The target is a BlaI/MecI/CopY family transcriptional regulator from Cytophagales.

Target sequence: MEALNHSEETIMRILWDIGEGVVHDIIARLSDPKPPYTTVSSIIRVLEKKGYVLHKAYGRTYVYLPAISKEEYGKRSFTDLVGYYFNGSPKNVLSFLVEENELKEDELEELRQLIEKFNQNKPAQE

Starting minibinder: SPELRFLAGPTEFYLDLAERDPQGFIYAATVALLLRQKAREAGDPAAERRGREFFRETLERARRQ

This is the structural model for those sequences.
């Protein structure tokens, strides 16, 4: 699946927030100065071609919605990022970066507590 | 630098994941620390400051879970 550029990702974030919308719904959420309708519509069609967006037809009006979840996009983006910087070997990436970044002791403790919290909340058979 | 723009572009996206999902927290924390490291290597103190803020907000968002 092709990567998103900045404009495409901005539109996807809007669609993930609103759930679905027509082109004007998306334009209303963009920063000023707002792009022309045809510019936004063209980007949405590219997003459809890339497999990120679907449409529903209501008469002559298309309503657009995400084809993939924000969570799935996040996982793919993380995997690509890790592959780029760590040659496709993601294990212990966070631990490595913690060591490289010289975190303050309070940041380290909070990070450890959150990781432990989420591990303890796993289903009982784990 | 182009790497810094690539890393910084999806910040709000990762912060939202950190608030909603334990795995999203891991993703967001990793990206924030990578941004801090790459900004420091590039000698870009504004980007490094943004990375530190991103990491702290990631922790705050995850705490709301």
């Amino acid at each position: 699946m092709e990567a998103l550029n900045h404009s495409e990702e901005t539109i996807m974030r809007i669609l993930w927030d609103i759930g679905e919308g027509v082109v004007h719904d998306i334009i209303a959420r963009l920063s000023d100065p707002k792009p022309p309708y045809t510019t936004v519509s063209s980007i949405i069609r590219v997003l459809e071609k890339k497999g990120y967006v679907l449409h529903k037809a209501y008469g002559r009006t298309y309503v657009y919605l995400p084809a993939i979840s924000k969570e799935e996009y996040g996982k793919r983006s993380f995997t690509d990022l890790v592959g780029y910087y760590f040659n496709g070997s993601p294990k212990n990436v966070l631990s490595f970066l913690v060591e490289e970044n010289e975190l303050k002791e309070d940041e380290l403790e909070e990070l450890r507590q959150l990781i432990e919290k989420f591990n303890q909340n796993k289903p009982a058979q784990e | 630098s182009p790497e810094l723009r690539f890393l910084a572009g999806p910040t709000e996206f990762y912060l939202d994941l950190a608030e909603r999902d334990p795995q999203g927290f891991i993703y967001a924390a990793t990206v924030a620390l990578l941004l801090r490291q790459k900004a420091r290597e590039a000698g870009d103190p504004a980007a490094e400051r943004r990375g530190r803020e991103f990491f702290r907000e990631t922790l705050e968002r995850a705490r709301r879970q």

All structures and binding effects here are a model's best guesses, not measurements.

The first mutant changes the binder by Leu34 to Phe and Phe55 to Val. What follows for predicted binding is impairment. Leu34 sits against the target's Leu81, Tyr85, Phe86 and Leu97, and Phe55 against its Leu103 and Glu107. The mutant cannot be placed reliably; crowding at 34 or lost bulk at 55 could be responsible.

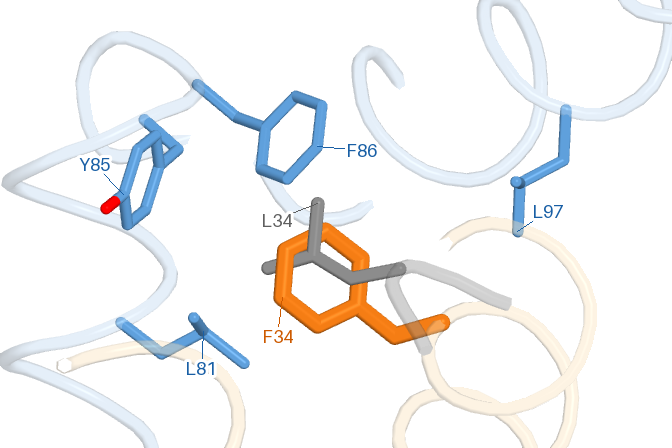
Leu34 to Phe, with the old side chain gray, the new one orange, and target Leu81, Tyr85, Phe86 and Leu97 blue. Here and below, any dashes link polar atoms that lie close in one sampled model; some don't hold up in repeat predictions, and the text doesn't count them.

Ile26 to Val with Arg36 to Thr: a worse binder in the prediction. Ile26 touches target Leu94, and Arg36 forms a salt bridge with target Glu107. Both swaps shorten a contacting side chain, but the mutant's position is uncertain and their effects cannot be separated.

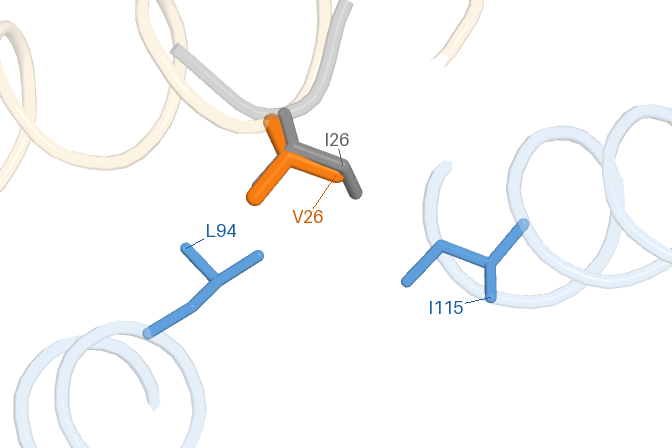
Ile26 to Val, with target Leu94 and Ile115.

Per the model, Phe25 to Val with Leu59 to Met probably does not alter affinity. Val25 keeps target Leu114 but gives up Leu111 and Phe118, while Met59 keeps target Glu110 but gives up Leu111 and Leu114. Some packing here appears dispensable. The starting design remains the incumbent.

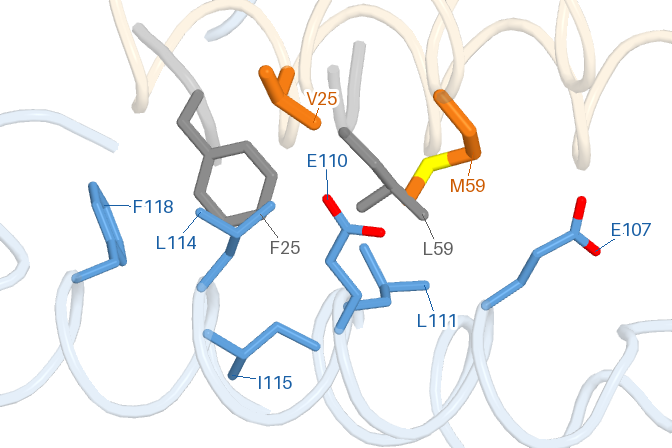
Phe25 to Val and Leu59 to Met, with target Glu110, Leu111, Leu114 and Phe118.

Tyr27 to Pro seems to enhance predicted affinity. In helix 2, the tyrosine lies across target Gly74, Lys75 and Phe78, whereas proline touches only Phe78. Binder Thr30 now reaches target Phe86 and Val93, and binder Glu3 hydrogen-bonds to target Tyr85, although helix 1 loses contact with target Leu81. The benefit may come from this reseating. The mutant becomes the incumbent.

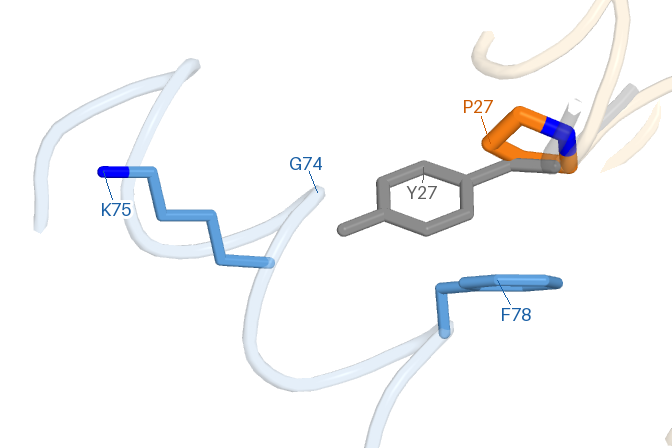
Tyr27 to Pro, with target Gly74, Lys75 and Phe78.

The mutant with Asp16 to Glu and Arg40 to Asn is predicted to engage the target far less strongly than the incumbent does. Asp16 pairs with target Lys70, and Arg40 rests on target Glu102. A longer acid or the loss of a positive charge could disturb these contacts, but there is no dependable complex to show which.

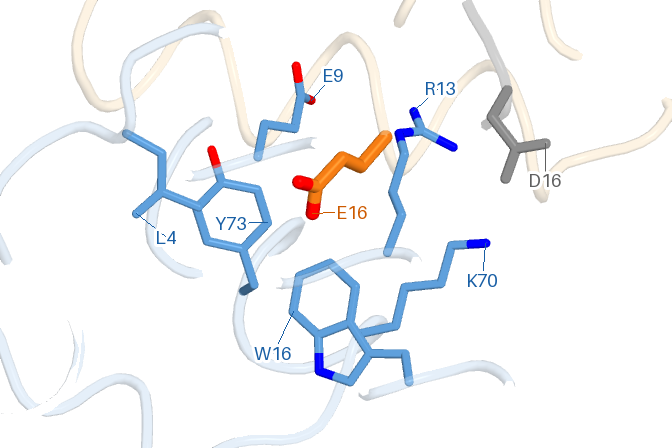
Asp16 to Glu, laid onto the incumbent's pose, with target Arg13, Trp16 and Lys70.

The binder is changed by Glu3 to Lys and Leu59 to Ile. What follows for modelled binding is severe impairment. Glu3 hydrogen-bonds to target Tyr85, and Leu59 leans on target Glu107 and Glu110. Lysine cannot accept a hydrogen bond, and isoleucine suits a helix less well than leucine. Either might explain why the mutant finds no clear placement.

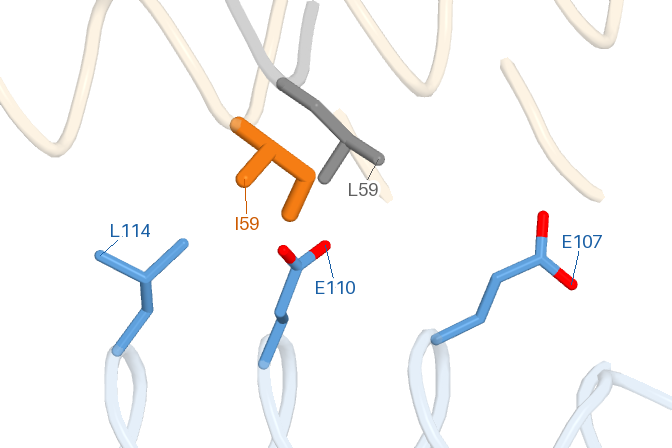
Leu59 to Ile, with target Glu107, Glu110 and Leu114.

Glu3 to Phe with Pro27 to Val: a far worse binder, as computed. Phenylalanine cannot keep the hydrogen bond to target Tyr85, and valine replaces the proline on target Phe78. No convincing complex emerges. Suspicion again falls on losing Glu3, though its effect is not isolated.

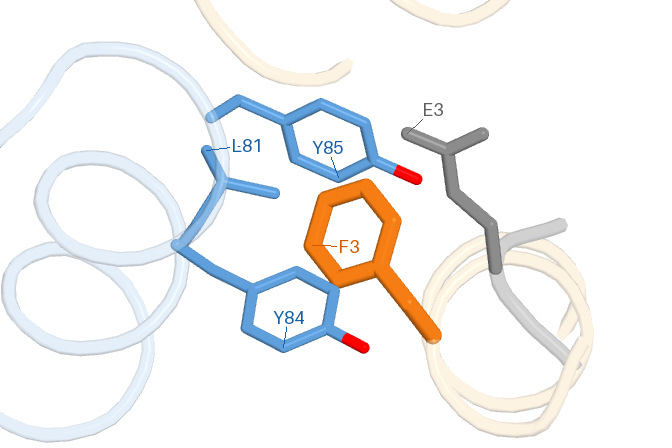
Glu3 to Phe, with target Leu81, Tyr84 and Tyr85.

Per the model, Glu12 to Arg with Arg50 to Glu probably leaves affinity where it is. Glu12 only grazes target Arg13, and Arg12, Arg50 and Glu50 make no lasting contact, which may explain the tolerance. Elsewhere, binder Arg36 gains a salt bridge to target Glu100 while binder Asp16 loses its bridge to target Lys70. The incumbent stays.

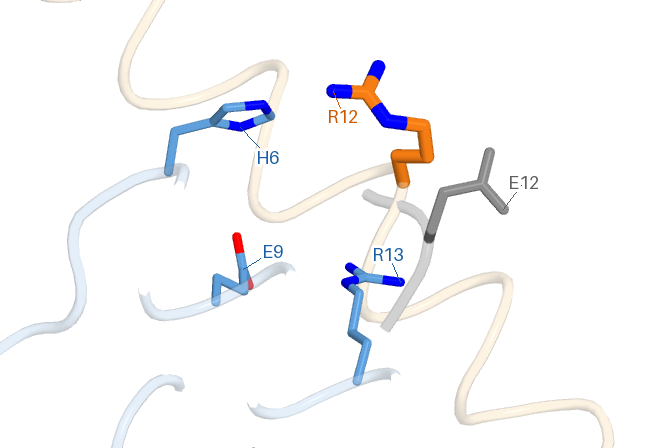
Glu12 to Arg, with target His6, Glu9 and Arg13.

Phe13 to Glu with Leu59 to Arg seems to diminish predicted affinity sharply. The ring of Phe13 nestles among target Glu9, Lys70, Tyr73 and Gly74. Glutamate would remove that packing and bring an acid near Glu9. This is a plausible cause, but the mutant's binding mode is unresolved, and replacing Leu59 beside target Glu107 and Glu110 may contribute.

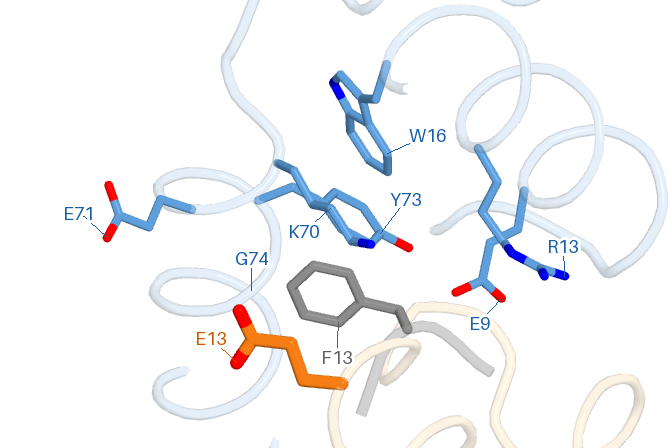
Phe13 to Glu, with target Glu9, Trp16, Lys70, Tyr73 and Gly74.

The Pro10 to Lys mutant is predicted to engage the target far more strongly than the incumbent does. Proline, in helix 1, hardly reaches target Glu9. Lysine forms a salt bridge with it and hydrogen-bonds to target Tyr73 and Ser77. A long, positive side chain appears well matched to this cluster of an acid and two hydroxyls. This is the new incumbent.

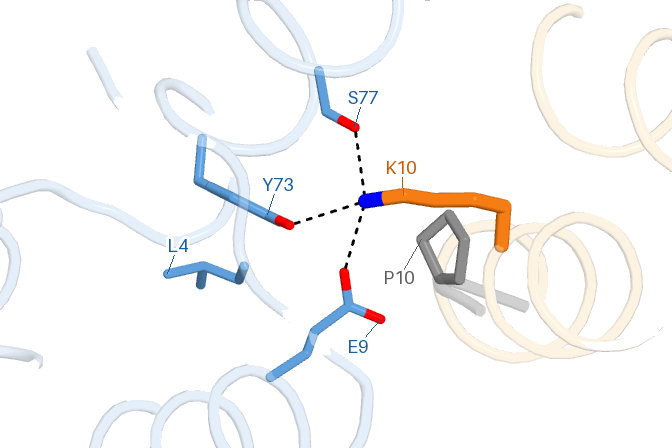
Pro10 to Lys, with target Glu9, Tyr73 and Ser77.

The binder is changed by Arg36 to Asn and Leu59 to Asp. The expected result is a large loss of binding. In the incumbent, Arg36 bridges to target Glu100 and Glu102, and Leu59 lies on target Glu107, Glu110 and Leu111. Both swaps make the binder more negative opposite an acidic stretch, so repulsion is a reasonable guess in the absence of a trustworthy structure.

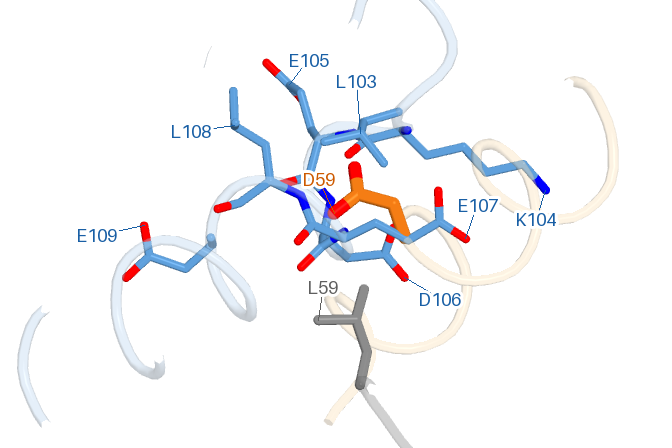
Leu59 to Asp, laid onto the incumbent's pose, with target Glu105, Asp106, Glu107 and Glu109.

Lys10 to Glu with Ala29 to Ser: a much worse binder in the model. Ala29 only brushes target Leu97, whereas Lys10 holds target Glu9, Tyr73 and Ser77. Setting an acid against Glu9 is the likelier cause, although the mutant has no reliable placement and serine is not tested alone.

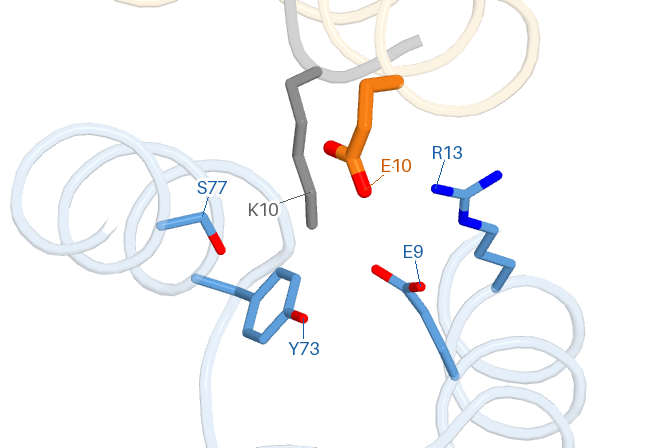
Lys10 to Glu, with target Glu9, Arg13, Tyr73 and Ser77.

Per the model, Leu59 to Ala probably does not alter affinity. Alanine gives up the leucine's contacts with target Glu107, Glu110 and Leu111, and binder Arg56 loses its salt bridge to target Glu107. These helix 3 contacts apparently contribute little, so the earlier losses involving position 59 may stem from the partner swaps or the particular replacements. The incumbent keeps leucine.

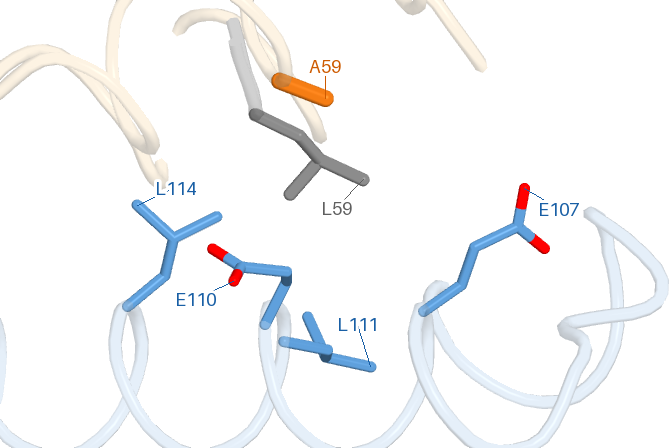
Leu59 to Ala, with target Glu107, Glu110, Leu111 and Leu114.

Lys10 to Arg seems to leave predicted affinity intact. Arginine keeps the salt bridge to target Glu9 and the hydrogen bond to target Ser77, but not the one to target Tyr73. The positive charge appears to matter more than the exact bonding pattern. Lysine stays.

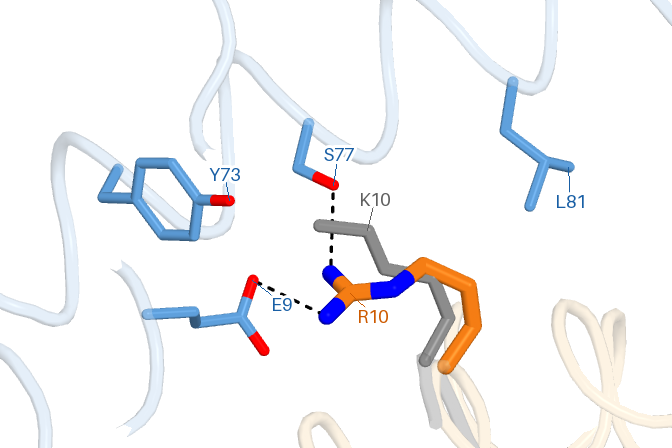
Lys10 to Arg, with target Glu9, Tyr73, Ser77 and Leu81.

The Pro27 to Arg mutant is modelled to engage the target about as strongly as the incumbent does. Arginine rests on target Phe78 as proline does, so neither a small side chain nor proline's ring seems essential. The contacts leave it unclear why tyrosine fares worse here. Proline is retained.

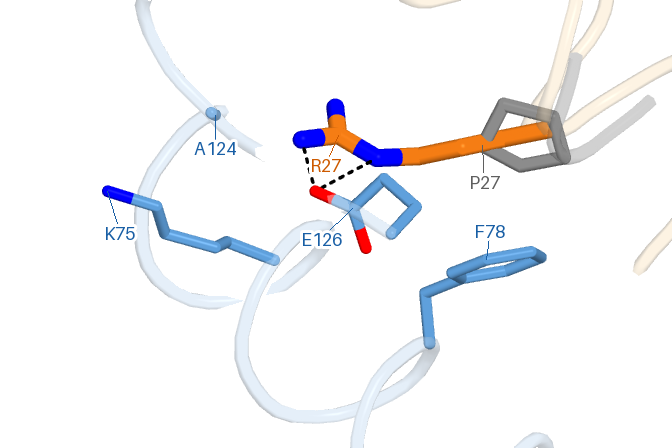
Pro27 to Arg, with target Lys75, Phe78, Ala124 and Glu126.

The binder is changed by Gly9 to Arg and Tyr14 to Phe. What follows for predicted binding is enhancement. Glycine scarcely meets the target, while arginine lies against its His6 and forms another salt bridge to its Glu9. Phe14 loses the tyrosine's hydrogen bonds to the backbone of target Gly74 and Phe78, but still touches both and adds target Ser77. Either swap may supply the gain, and both pass into the incumbent.

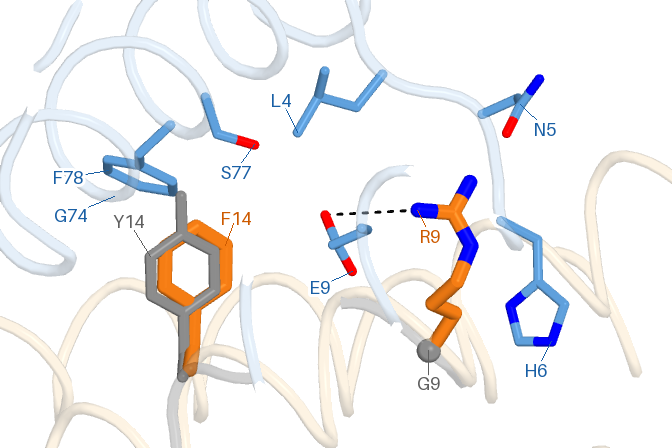
Gly9 to Arg and Tyr14 to Phe, with target His6, Glu9, Gly74, Ser77 and Phe78.

Lys10 to His: a worse binder by prediction. Histidine keeps the hydrogen bond to target Ser77 but loses the links to target Glu9 and Tyr73, and binder Phe14 slips off Ser77. Shorter and mostly uncharged, histidine probably cannot stand in for lysine as arginine can. The incumbent is unchanged.

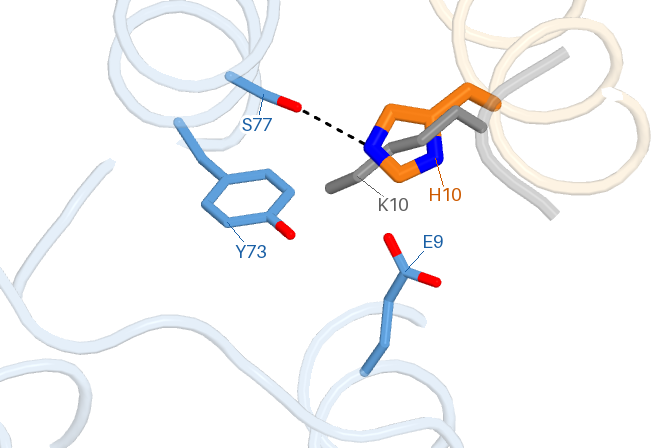
Lys10 to His, with target Glu9, Tyr73 and Ser77.

Per the model, Arg36 to Ile with Arg63 to Lys probably boosts affinity. By now Arg36 only skims target Glu100 and Asn101, and isoleucine makes no persistent contact. Lys63 keeps the salt bridge to target Glu110 and also packs against it, while binder Ile26 trades target Leu114 for Asn119. These small shifts do not clearly explain the gain. Both swaps are kept.

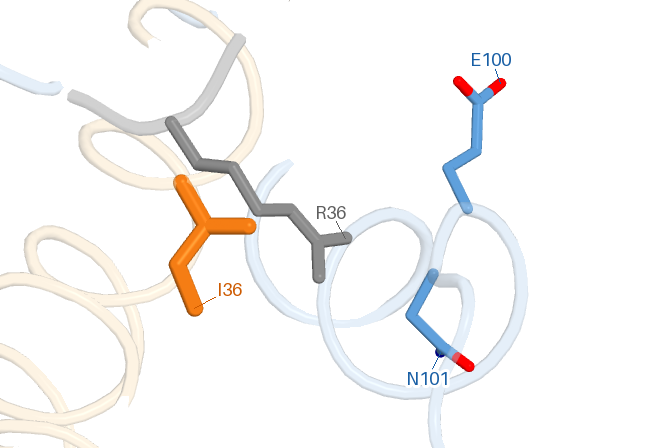
Arg36 to Ile, with target Glu100 and Asn101.

That mutant is the best design overall, with a confidently modelled interface and far better predicted binding than the start. It carries Gly9 to Arg, Pro10 to Lys, Tyr14 to Phe, Tyr27 to Pro, Arg36 to Ile and Arg63 to Lys.

Final sequence: SPELRFLARKTEFFLDLAERDPQGFIPAATVALLLIQKAREAGDPAAERRGREFFRETLERAKRQ

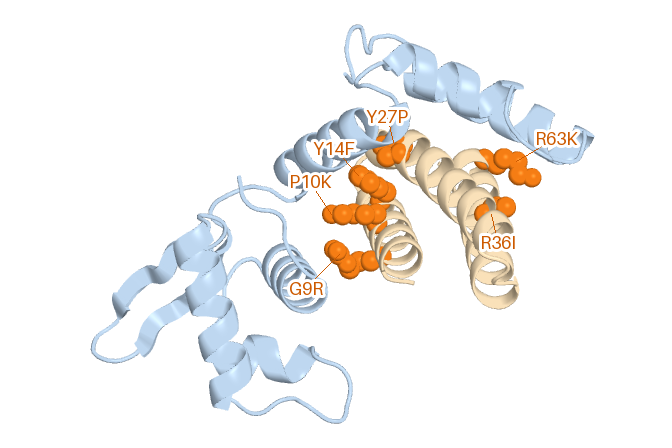
The whole final complex, with the target pale blue, the binder pale orange and the changed side chains as orange spheres.

The predictions most clearly favor a long, positive side chain, lysine or arginine, at binder position 10, facing target Glu9 and Ser77. Nearby on helix 1, they favor Arg9 and Phe14 as a pair, while Phe13 covers the target surface around Trp16, Lys70 and Tyr73. On helix 2, proline is preferred to tyrosine at 27, and arginine does about as well. Binder Thr30, Leu33 and Leu34 cover the target's hydrophobic patch of Phe78, Tyr85, Phe86, Val93 and Phe96. Binder Ile36 and Lys63 are favored together, with the lysine meeting target Glu110, and position 59 needs no more than alanine.

The predictions disfavor histidine at binder position 10. On the less certain evidence of paired swaps, they also argue against acids at 10, 13 or 59, against replacing Glu3, and against disturbing Leu34 with Phe55 or Asp16 with Arg40.